Nanobody design against a toluene 1,2-dioxygenase ferredoxin subunit

Target, the ferredoxin subunit of a toluene 1,2-dioxygenase system from a BD1-7 clade bacterium: MAFYPLERLINLKDGYRQTFVVNHKELMLVQVAGEHFVFQATCPHKHWPLMAGKIIGKTIECAKHGAQFSMETGLIATDDCSVDCGGLLVRPVVYEGAQIGIDVPASD

Starting nanobody: QVQLQESGGGLVQAGGSLRLSCAVSGIIVSTNIMYWYRQAPGKQRELVAIILLLGSTFYADSAKGRFTISRDNTKNTVYLQMDNLKPEDTAVYYCNAPYRSGQYWGQGTQVTVSS

Backbone model:
Amino acid sequence: MAFYPLERLINLKDGYRQTFVVNHKELMLVQVAGEHFVFQATCPHKHWPLMAGKIIGKTIECAKHGAQFSMETGLIATDDCSVDCGGLLVRPVVYEGAQIGIDVPASD
Amino acid sequence: QVQLQESGGGLVQAGGSLRLSCAVSGIIVSTNIMYWYRQAPGKQRELVAIILLLGSTFYADSAKGRFTISRDNTKNTVYLQMDNLKPEDTAVYYCNAPYRSGQYWGQGTQVTVSS
């Protein structure tokens, strides 16, 4: 595993939301109430961009269909979940020096 | 300093076409999500189109099949091609870029579609 930097700590404050490309996947970094979350940038069901979505506490709501997901756990937070209802892929946040990022597999 | 400036609006007959431009400085359009919004008189501002970092595009139902968002990374400019325009498309069109903790908007460009 290797640290992949996303943003410098000096640029982070509440209301931060930004997307990044990491290994051909678009990820979203947000700061809410002093906490940081990293997760896939598109809704799991229909791939609508979550950057257009509303953050409510620790959940993000897809603007297209209203599905809500925990940014902390990735679990669906609406009553329409089923056994096959996919969750939001979340990434553990990593801090290294003056940067925030994620761990990625080292080049094999 | 982040600045967005729309241009290309005007008066056009129904069925016609316009191409809007959004010149961006202070943000690199190829590494940032970019939006077009519009606001008709007496209505709330509504999303029209989105372009993502890898080039995927998304459209509101009212725009799908008629409008195309694109960008020119060498000019740091975002476009909205609008075809088969209808009177319902009459609005002020805004480009928008969320960047870090800020939301950046252009001044808007008026599009008026006559019957």

The site spans the target's strand from Gly15 to Val21, nearby Glu7, Asn11, Lys13, His24 and Glu26, and a loop bearing His47, Trp48, Pro49 and Met51. All three of the nanobody's binding loops (CDRs) reach it. Residues are numbered sequentially along each chain, with no antibody numbering scheme. All structures and binding effects here come from computation, and none is measured. Each mutant carries one swap and is compared with the running best, initially the starting nanobody.

The first mutant has valine in place of Leu54, a CDR2 residue that lies against the target's Val21, His24 and Glu26 and hydrogen-bonds to Glu26 through its backbone. It is strongly disfavored by the calculation. No reliable bound arrangement emerges, so its contacts are unknown. Valine is shorter and branches next to the backbone, which may cost reach or strain the loop.

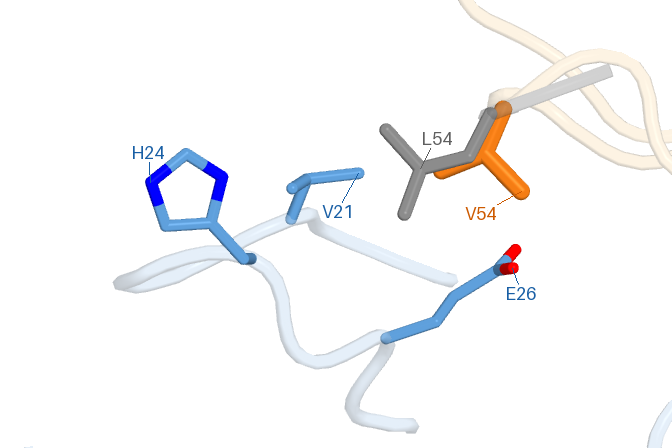
Valine in place of Leu54 near Val21, His24 and Glu26, with the old side chain gray, the new one orange and target residues blue. These views use one predicted model apiece and draw its polar contacts as dashes; a bond that most other predictions lack is treated as absent in the text.

Isoleucine goes in place of Pro98, which touches the target's Met51 from CDR3. This mutant is predicted to bind more tightly and becomes the running best. Ile98 keeps Met51 and also reaches Arg17. The binder's Ile33 gains contact with the target's Thr19, and its Tyr99 with Gln18, although its Tyr35 loses a hydrogen bond to the target's Ala52 backbone. A larger hydrophobic side chain on a freer backbone probably seats the loop closer to the strand.

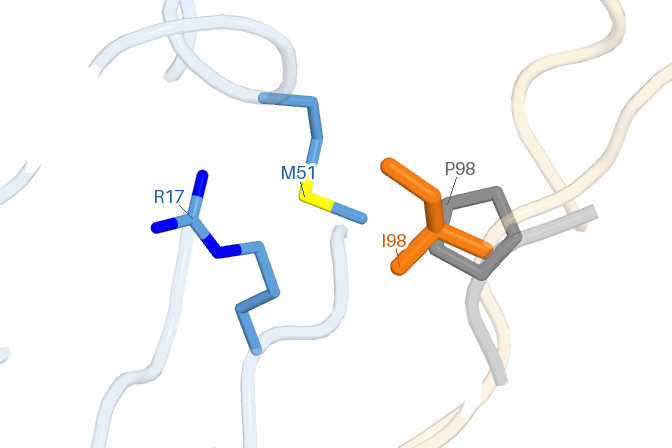
Isoleucine in place of Pro98, with the target's Arg17 and Met51.

In CDR2, isoleucine in place of Phe58 removes a ring that rests on the target's His47, Trp48 and Pro49. The mutant scores far below the running best. Ile58 retains only Trp48, and the salt bridge from the binder's framework Asp61 to the target's Lys64 disappears. A compact aliphatic group seems unable to cover this cluster of rings.

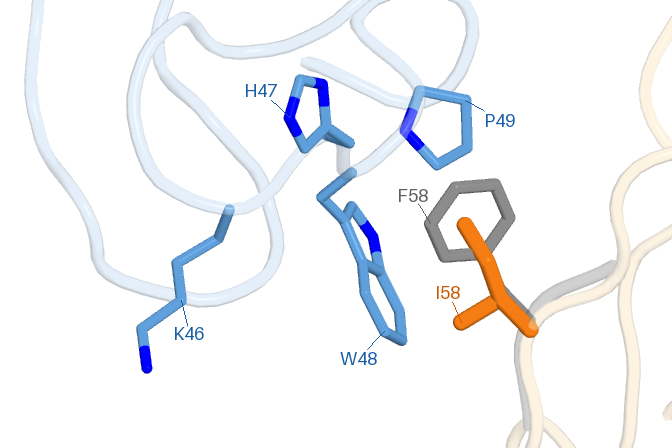
Isoleucine in place of Phe58, with the target's Lys46, His47, Trp48 and Pro49.

Another CDR2 mutant has tyrosine in place of Leu52, which sits against the target's Glu26 and Pro49. The swap is computed to be highly unfavorable. Tyr52 keeps Pro49 but leaves Glu26, touching Thr42 and hydrogen-bonding to the His47 backbone. The binder's Thr31 and Tyr35 gain contacts, but its Ile50 loses the target's Trp48, and its Phe58 loses His47 and Pro49. The rigid ring likely pushes its neighbors off the target loop.

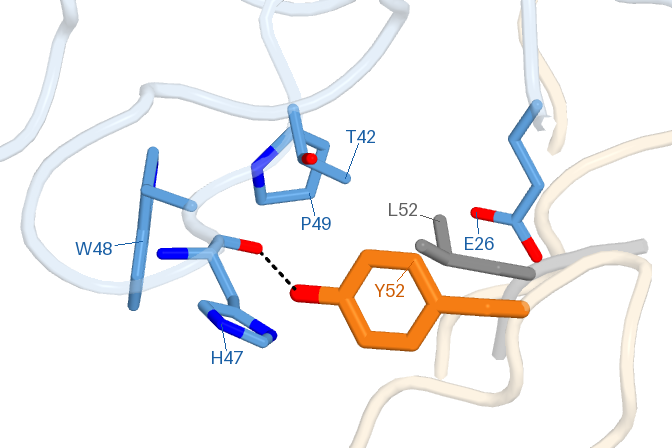
Tyrosine in place of Leu52, with the target's Glu26, Thr42, His47, Trp48 and Pro49.

Lysine in place of Leu52 brings a positive charge to the same spot beside the target's Glu26 and Pro49. It is predicted to bind much more weakly. Lys52 keeps both contacts and adds a salt bridge to Glu26, so the contacts alone do not explain the drop. Stripping water from a charge in a sheltered position may cost more than the pairing returns.

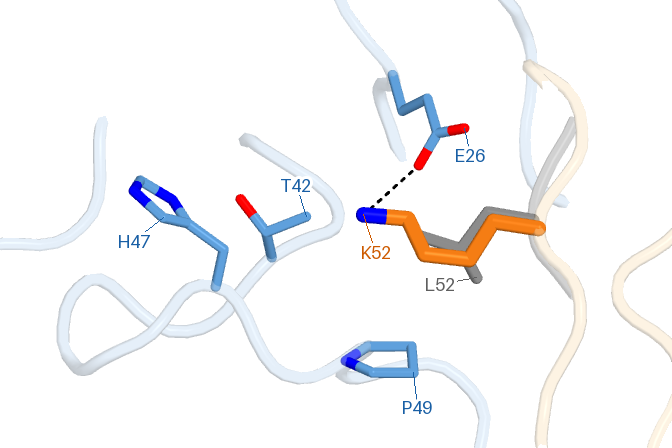
Lysine in place of Leu52, with the target's Glu26, Thr42, His47 and Pro49.

Tryptophan in place of Phe58 enlarges the ring facing the target's His47, Trp48 and Pro49. The calculation disfavors it by a wide margin. Trp58 touches the same residues, leaving no evident cause, though the bulkier ring may fit the space poorly.

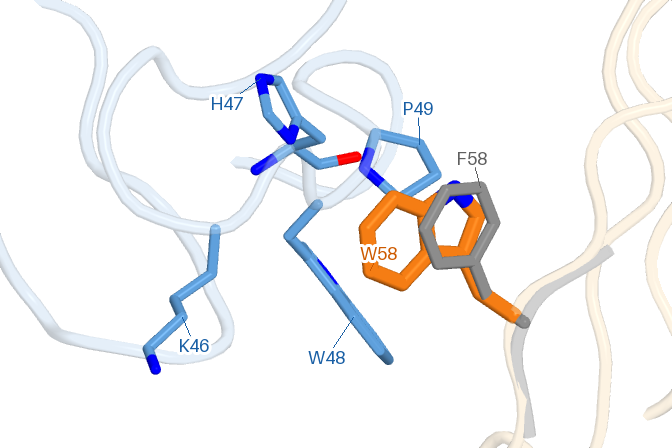
Tryptophan in place of Phe58, with the target's Lys46, His47, Trp48 and Pro49.

In CDR1, histidine goes in place of Ile33, which contacts the target's Thr19 and Met51. The mutant scores about level with the running best and is not kept. His33 holds both contacts and hydrogen-bonds to Thr19 and Glu26. Meanwhile the binder's Leu52 loses Glu26, and its Leu54 loses His24 and the backbone bond to Glu26. Gains in CDR1 appear to cancel losses in CDR2.

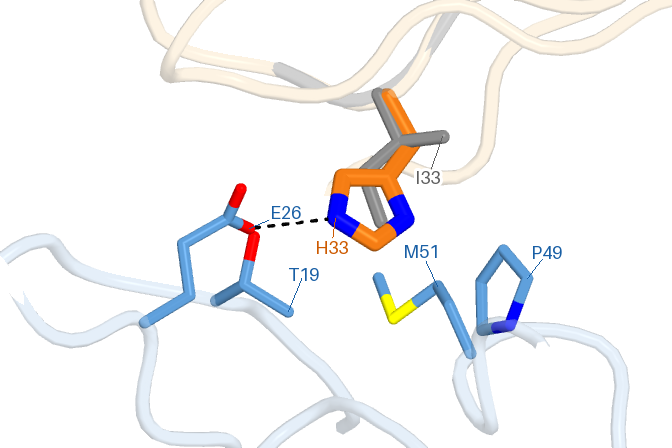
Histidine in place of Ile33, with the target's Thr19, Glu26, Pro49 and Met51.

Asparagine in place of Ile33 offers a small polar group to the target's Thr19 and Met51. This swap is expected to hurt. Asn33 only grazes those residues and Glu26, and the binder's Leu54 loses both its side-chain contact and its backbone bond with Glu26. Asparagine apparently disturbs CDR2 without the compensation that histidine provides.

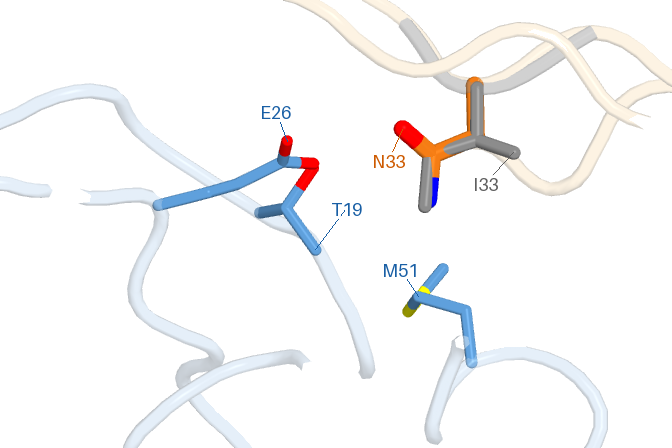
Asparagine in place of Ile33, with the target's Thr19, Glu26 and Met51.

Next door, aspartate in place of Asn32 alters a residue that hydrogen-bonds to the target's Gln18. The mutant scores below the running best. Asp32 still makes that bond, so the likelier cause is its negative charge, which is costly to shield from water and gains no positive partner.

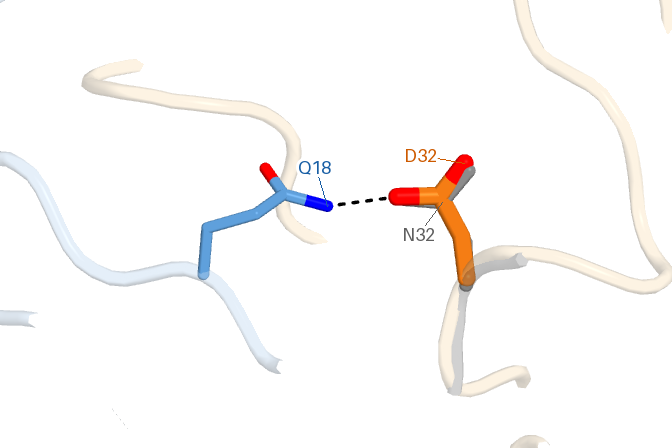
Aspartate in place of Asn32, with the target's Gln18.

Tyrosine in place of Arg100 changes a heavily engaged CDR3 residue. The arginine forms a salt bridge with the target's Glu7, lies against Asn11 and Tyr16, and uses its backbone to hydrogen-bond with Gln18 and the Arg17 backbone. Predicted binding is much weaker. Tyr100 preserves those backbone bonds and side-chain contacts, adds contact with Glu7 and Gln18, and lets the binder's Ser101 bond to the target's Tyr16 backbone. However, the salt bridge becomes a neutral hydrogen bond, suggesting that the charge pair matters more than the added surface.

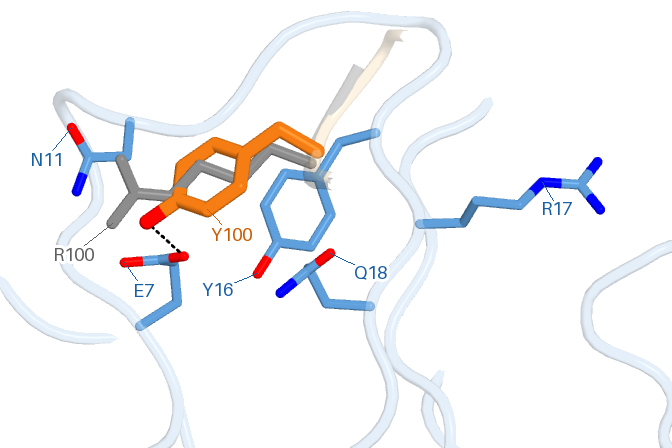
Tyrosine in place of Arg100, with the target's Glu7, Asn11, Tyr16, Arg17 and Gln18.

Asparagine goes in place of Tyr99, whose side chain lies against the target's Gln18. The result is computed to be very unfavorable. The model cannot place this mutant on the target with confidence, so any explanation is tentative. The ring may help shape CDR3 as well as cover Gln18.

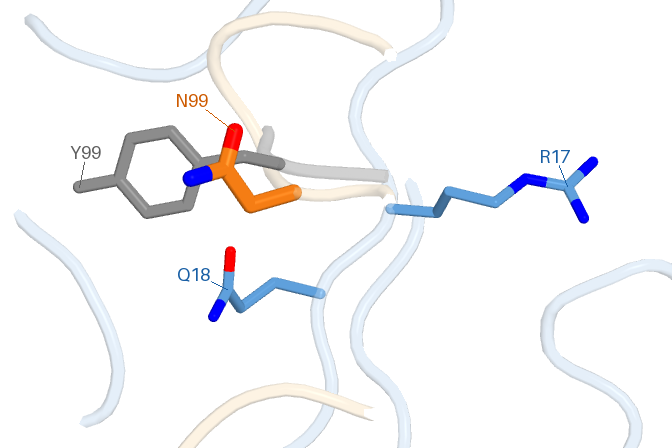
Asparagine in place of Tyr99, with the target's Arg17 and Gln18.

Methionine in place of Ile33 sets a longer, unbranched chain by the target's Thr19 and Met51. The calculation disfavors it. Met33 keeps both and also reaches Pro49, so lost contact is not the reason. A flexible chain may pay more to settle here than a branched or ring-shaped one.

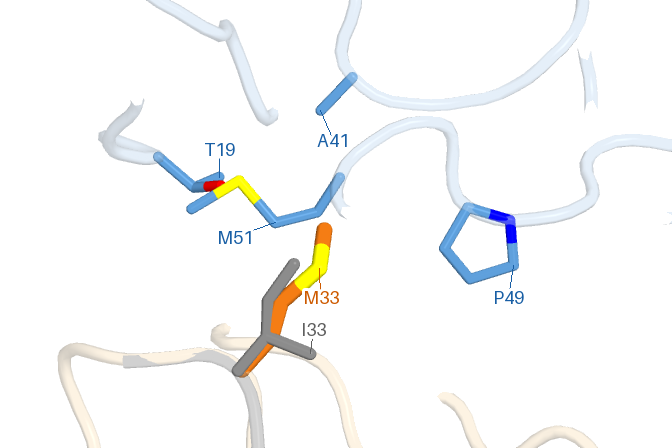
Methionine in place of Ile33, with the target's Thr19, Ala41, Pro49 and Met51.

In CDR3, asparagine goes in place of Ser101, which in the running best touches just the target's Lys13. The swap is favored by the calculation and is carried forward alongside Ile98. Asn101 hydrogen-bonds to the backbone of Lys13 and Asp14 and rests against Lys13 and Tyr16. Its amide, reaching farther than the serine hydroxyl, seems well matched to the exposed backbone of this target loop.

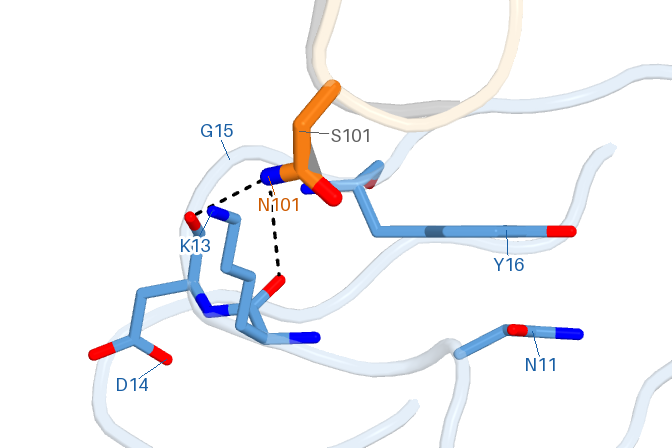
Asparagine in place of Ser101, with the target's Asn11, Lys13, Asp14, Gly15 and Tyr16.

Valine in place of Tyr99 puts a small hydrophobic group where the ring meets the target's Gln18. The mutant scores far below the running best. Val99 merely brushes Arg17 and Gln18, and the binder's Asn101 loses its bonds to the target's Lys13 and Asp14 backbone. Together with the asparagine result at 99, this suggests that the large ring helps position the rest of CDR3.

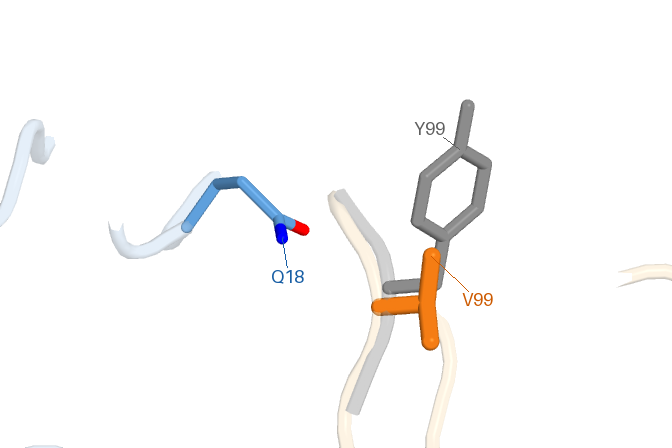
Valine in place of Tyr99, with the target's Gln18.

Tyrosine in place of Phe58 adds a hydroxyl to the ring on the target's His47, Trp48 and Pro49. It is predicted to bind more weakly, though the drop is smaller than with isoleucine or tryptophan. Tyr58 keeps those contacts and gains a hydrogen bond to the His47 backbone. The ring size probably suits the site, while the hydroxyl may cost more to bury than its bond repays.

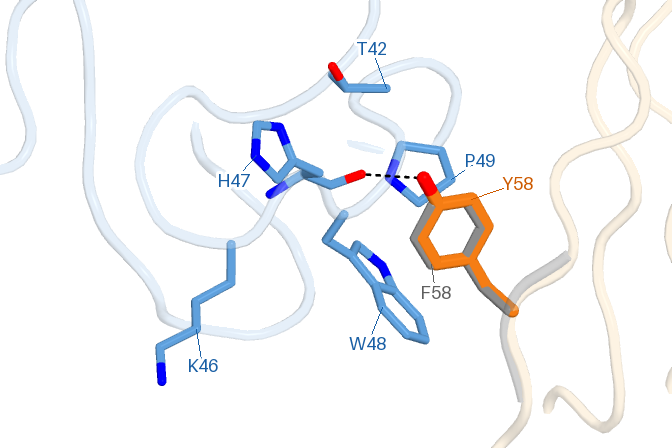
Tyrosine in place of Phe58, with the target's Thr42, Lys46, His47, Trp48 and Pro49.

Leucine in place of Ile98 moves the branch point of a side chain that touches the target's Arg17 and Met51. This is expected to hurt badly. Leu98 keeps Met51 but trades Arg17 for the target's Ala52, and the binder's Asn101 loses its bond to the Lys13 backbone. Shape seems to count beyond hydrophobicity, since neither leucine nor proline reaches Arg17 as isoleucine does.

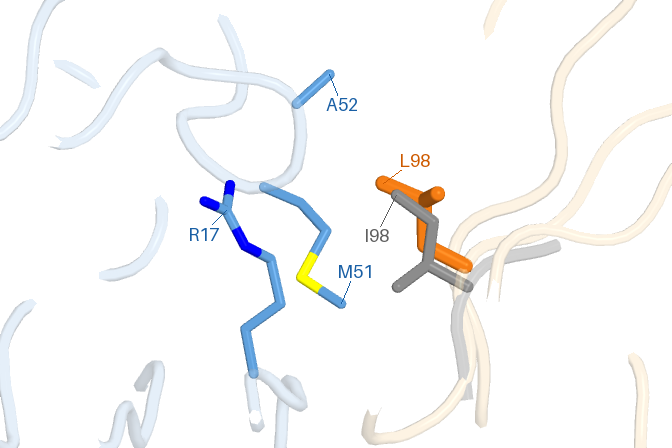
Leucine in place of Ile98, with the target's Arg17, Met51 and Ala52.

Methionine goes in place of Leu52, next to the target's Glu26 and Pro49. The mutant scores above the running best and takes over, carrying Ile98 and Asn101 with it. Met52 touches the same residues, so the gain is not evident from its contacts. A slim, flexible, neutral chain may fit more snugly than leucine while avoiding tyrosine's bulk and lysine's charge.

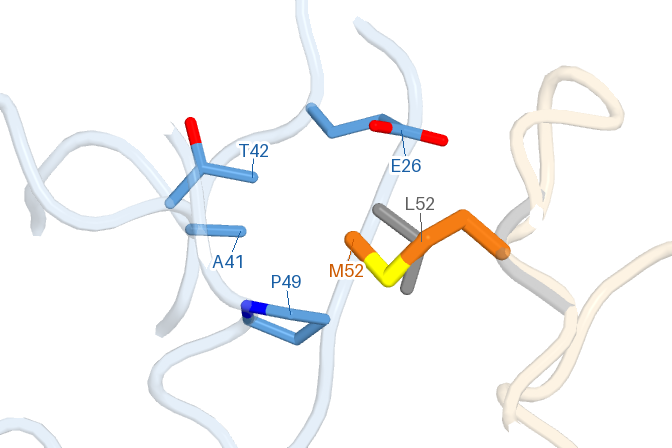
Methionine in place of Leu52, with the target's Glu26, Ala41, Thr42 and Pro49.

Asparagine in place of Thr31 changes a CDR1 residue that only skims the target's Gln18 and Thr19. Predicted binding is essentially unchanged, and the running best stays. Asn31 is just as loosely engaged, as fits a position at the rim of the interface.

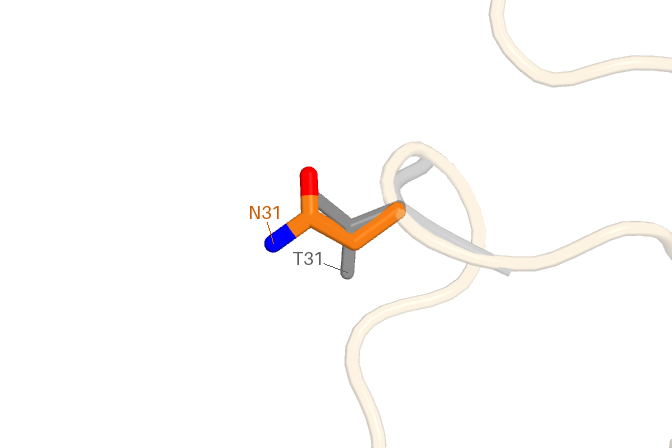
Asparagine in place of Thr31, with no target residue near enough to be drawn.

The best design overall has methionine in place of Leu52, isoleucine in place of Pro98 and asparagine in place of Ser101. It is predicted to bind much more tightly than the starting nanobody, and its interface is modelled with confidence.

Final nanobody: QVQLQESGGGLVQAGGSLRLSCAVSGIIVSTNIMYWYRQAPGKQRELVAIIMLLGSTFYADSAKGRFTISRDNTKNTVYLQMDNLKPEDTAVYYCNAIYRNGQYWGQGTQVTVSS

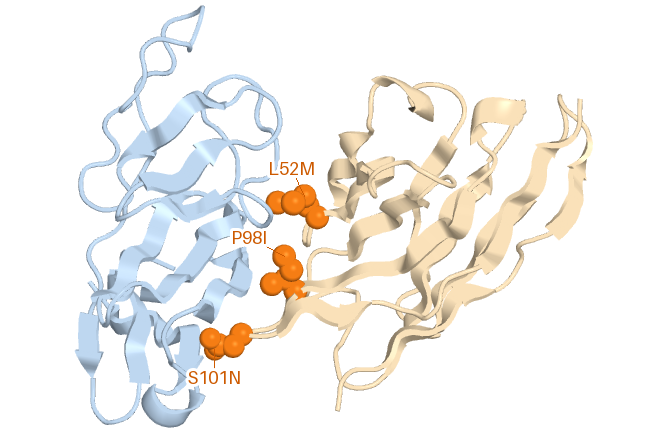
The final complex, with the target pale blue, the binder pale orange and the side chains that differ from the start as orange spheres.

The predictions favor a binder whose CDR3 follows the target's strand closely. That means isoleucine at 98 against the target's Arg17 and Met51, a large ring such as tyrosine at 99 over Gln18, positively charged arginine at 100 opposite Glu7, and asparagine at 101 to bond with the Lys13 and Asp14 backbone. In CDR2 they favor nonpolar side chains of the proper size: methionine at 52 by the target's Glu26 and Pro49, leucine at 54 by Val21 and His24, and phenylalanine at 58 on His47, Trp48 and Pro49. In CDR1, neutral asparagine suits 32, isoleucine or histidine suits 33, and threonine and asparagine serve equally at 31.

The calculations argue against smaller side chains at binder positions 54 and 99, any of the tested departures from phenylalanine at 58, a bulky ring or positive charge at 52, and a negative charge at 32. They also disfavor asparagine or methionine at 33, leucine at 98 and tyrosine at 100. An extra hydrogen bond or salt bridge is not enough by itself on this target, where predicted gains come from side chains that fit while leaving the main neighboring contacts in place.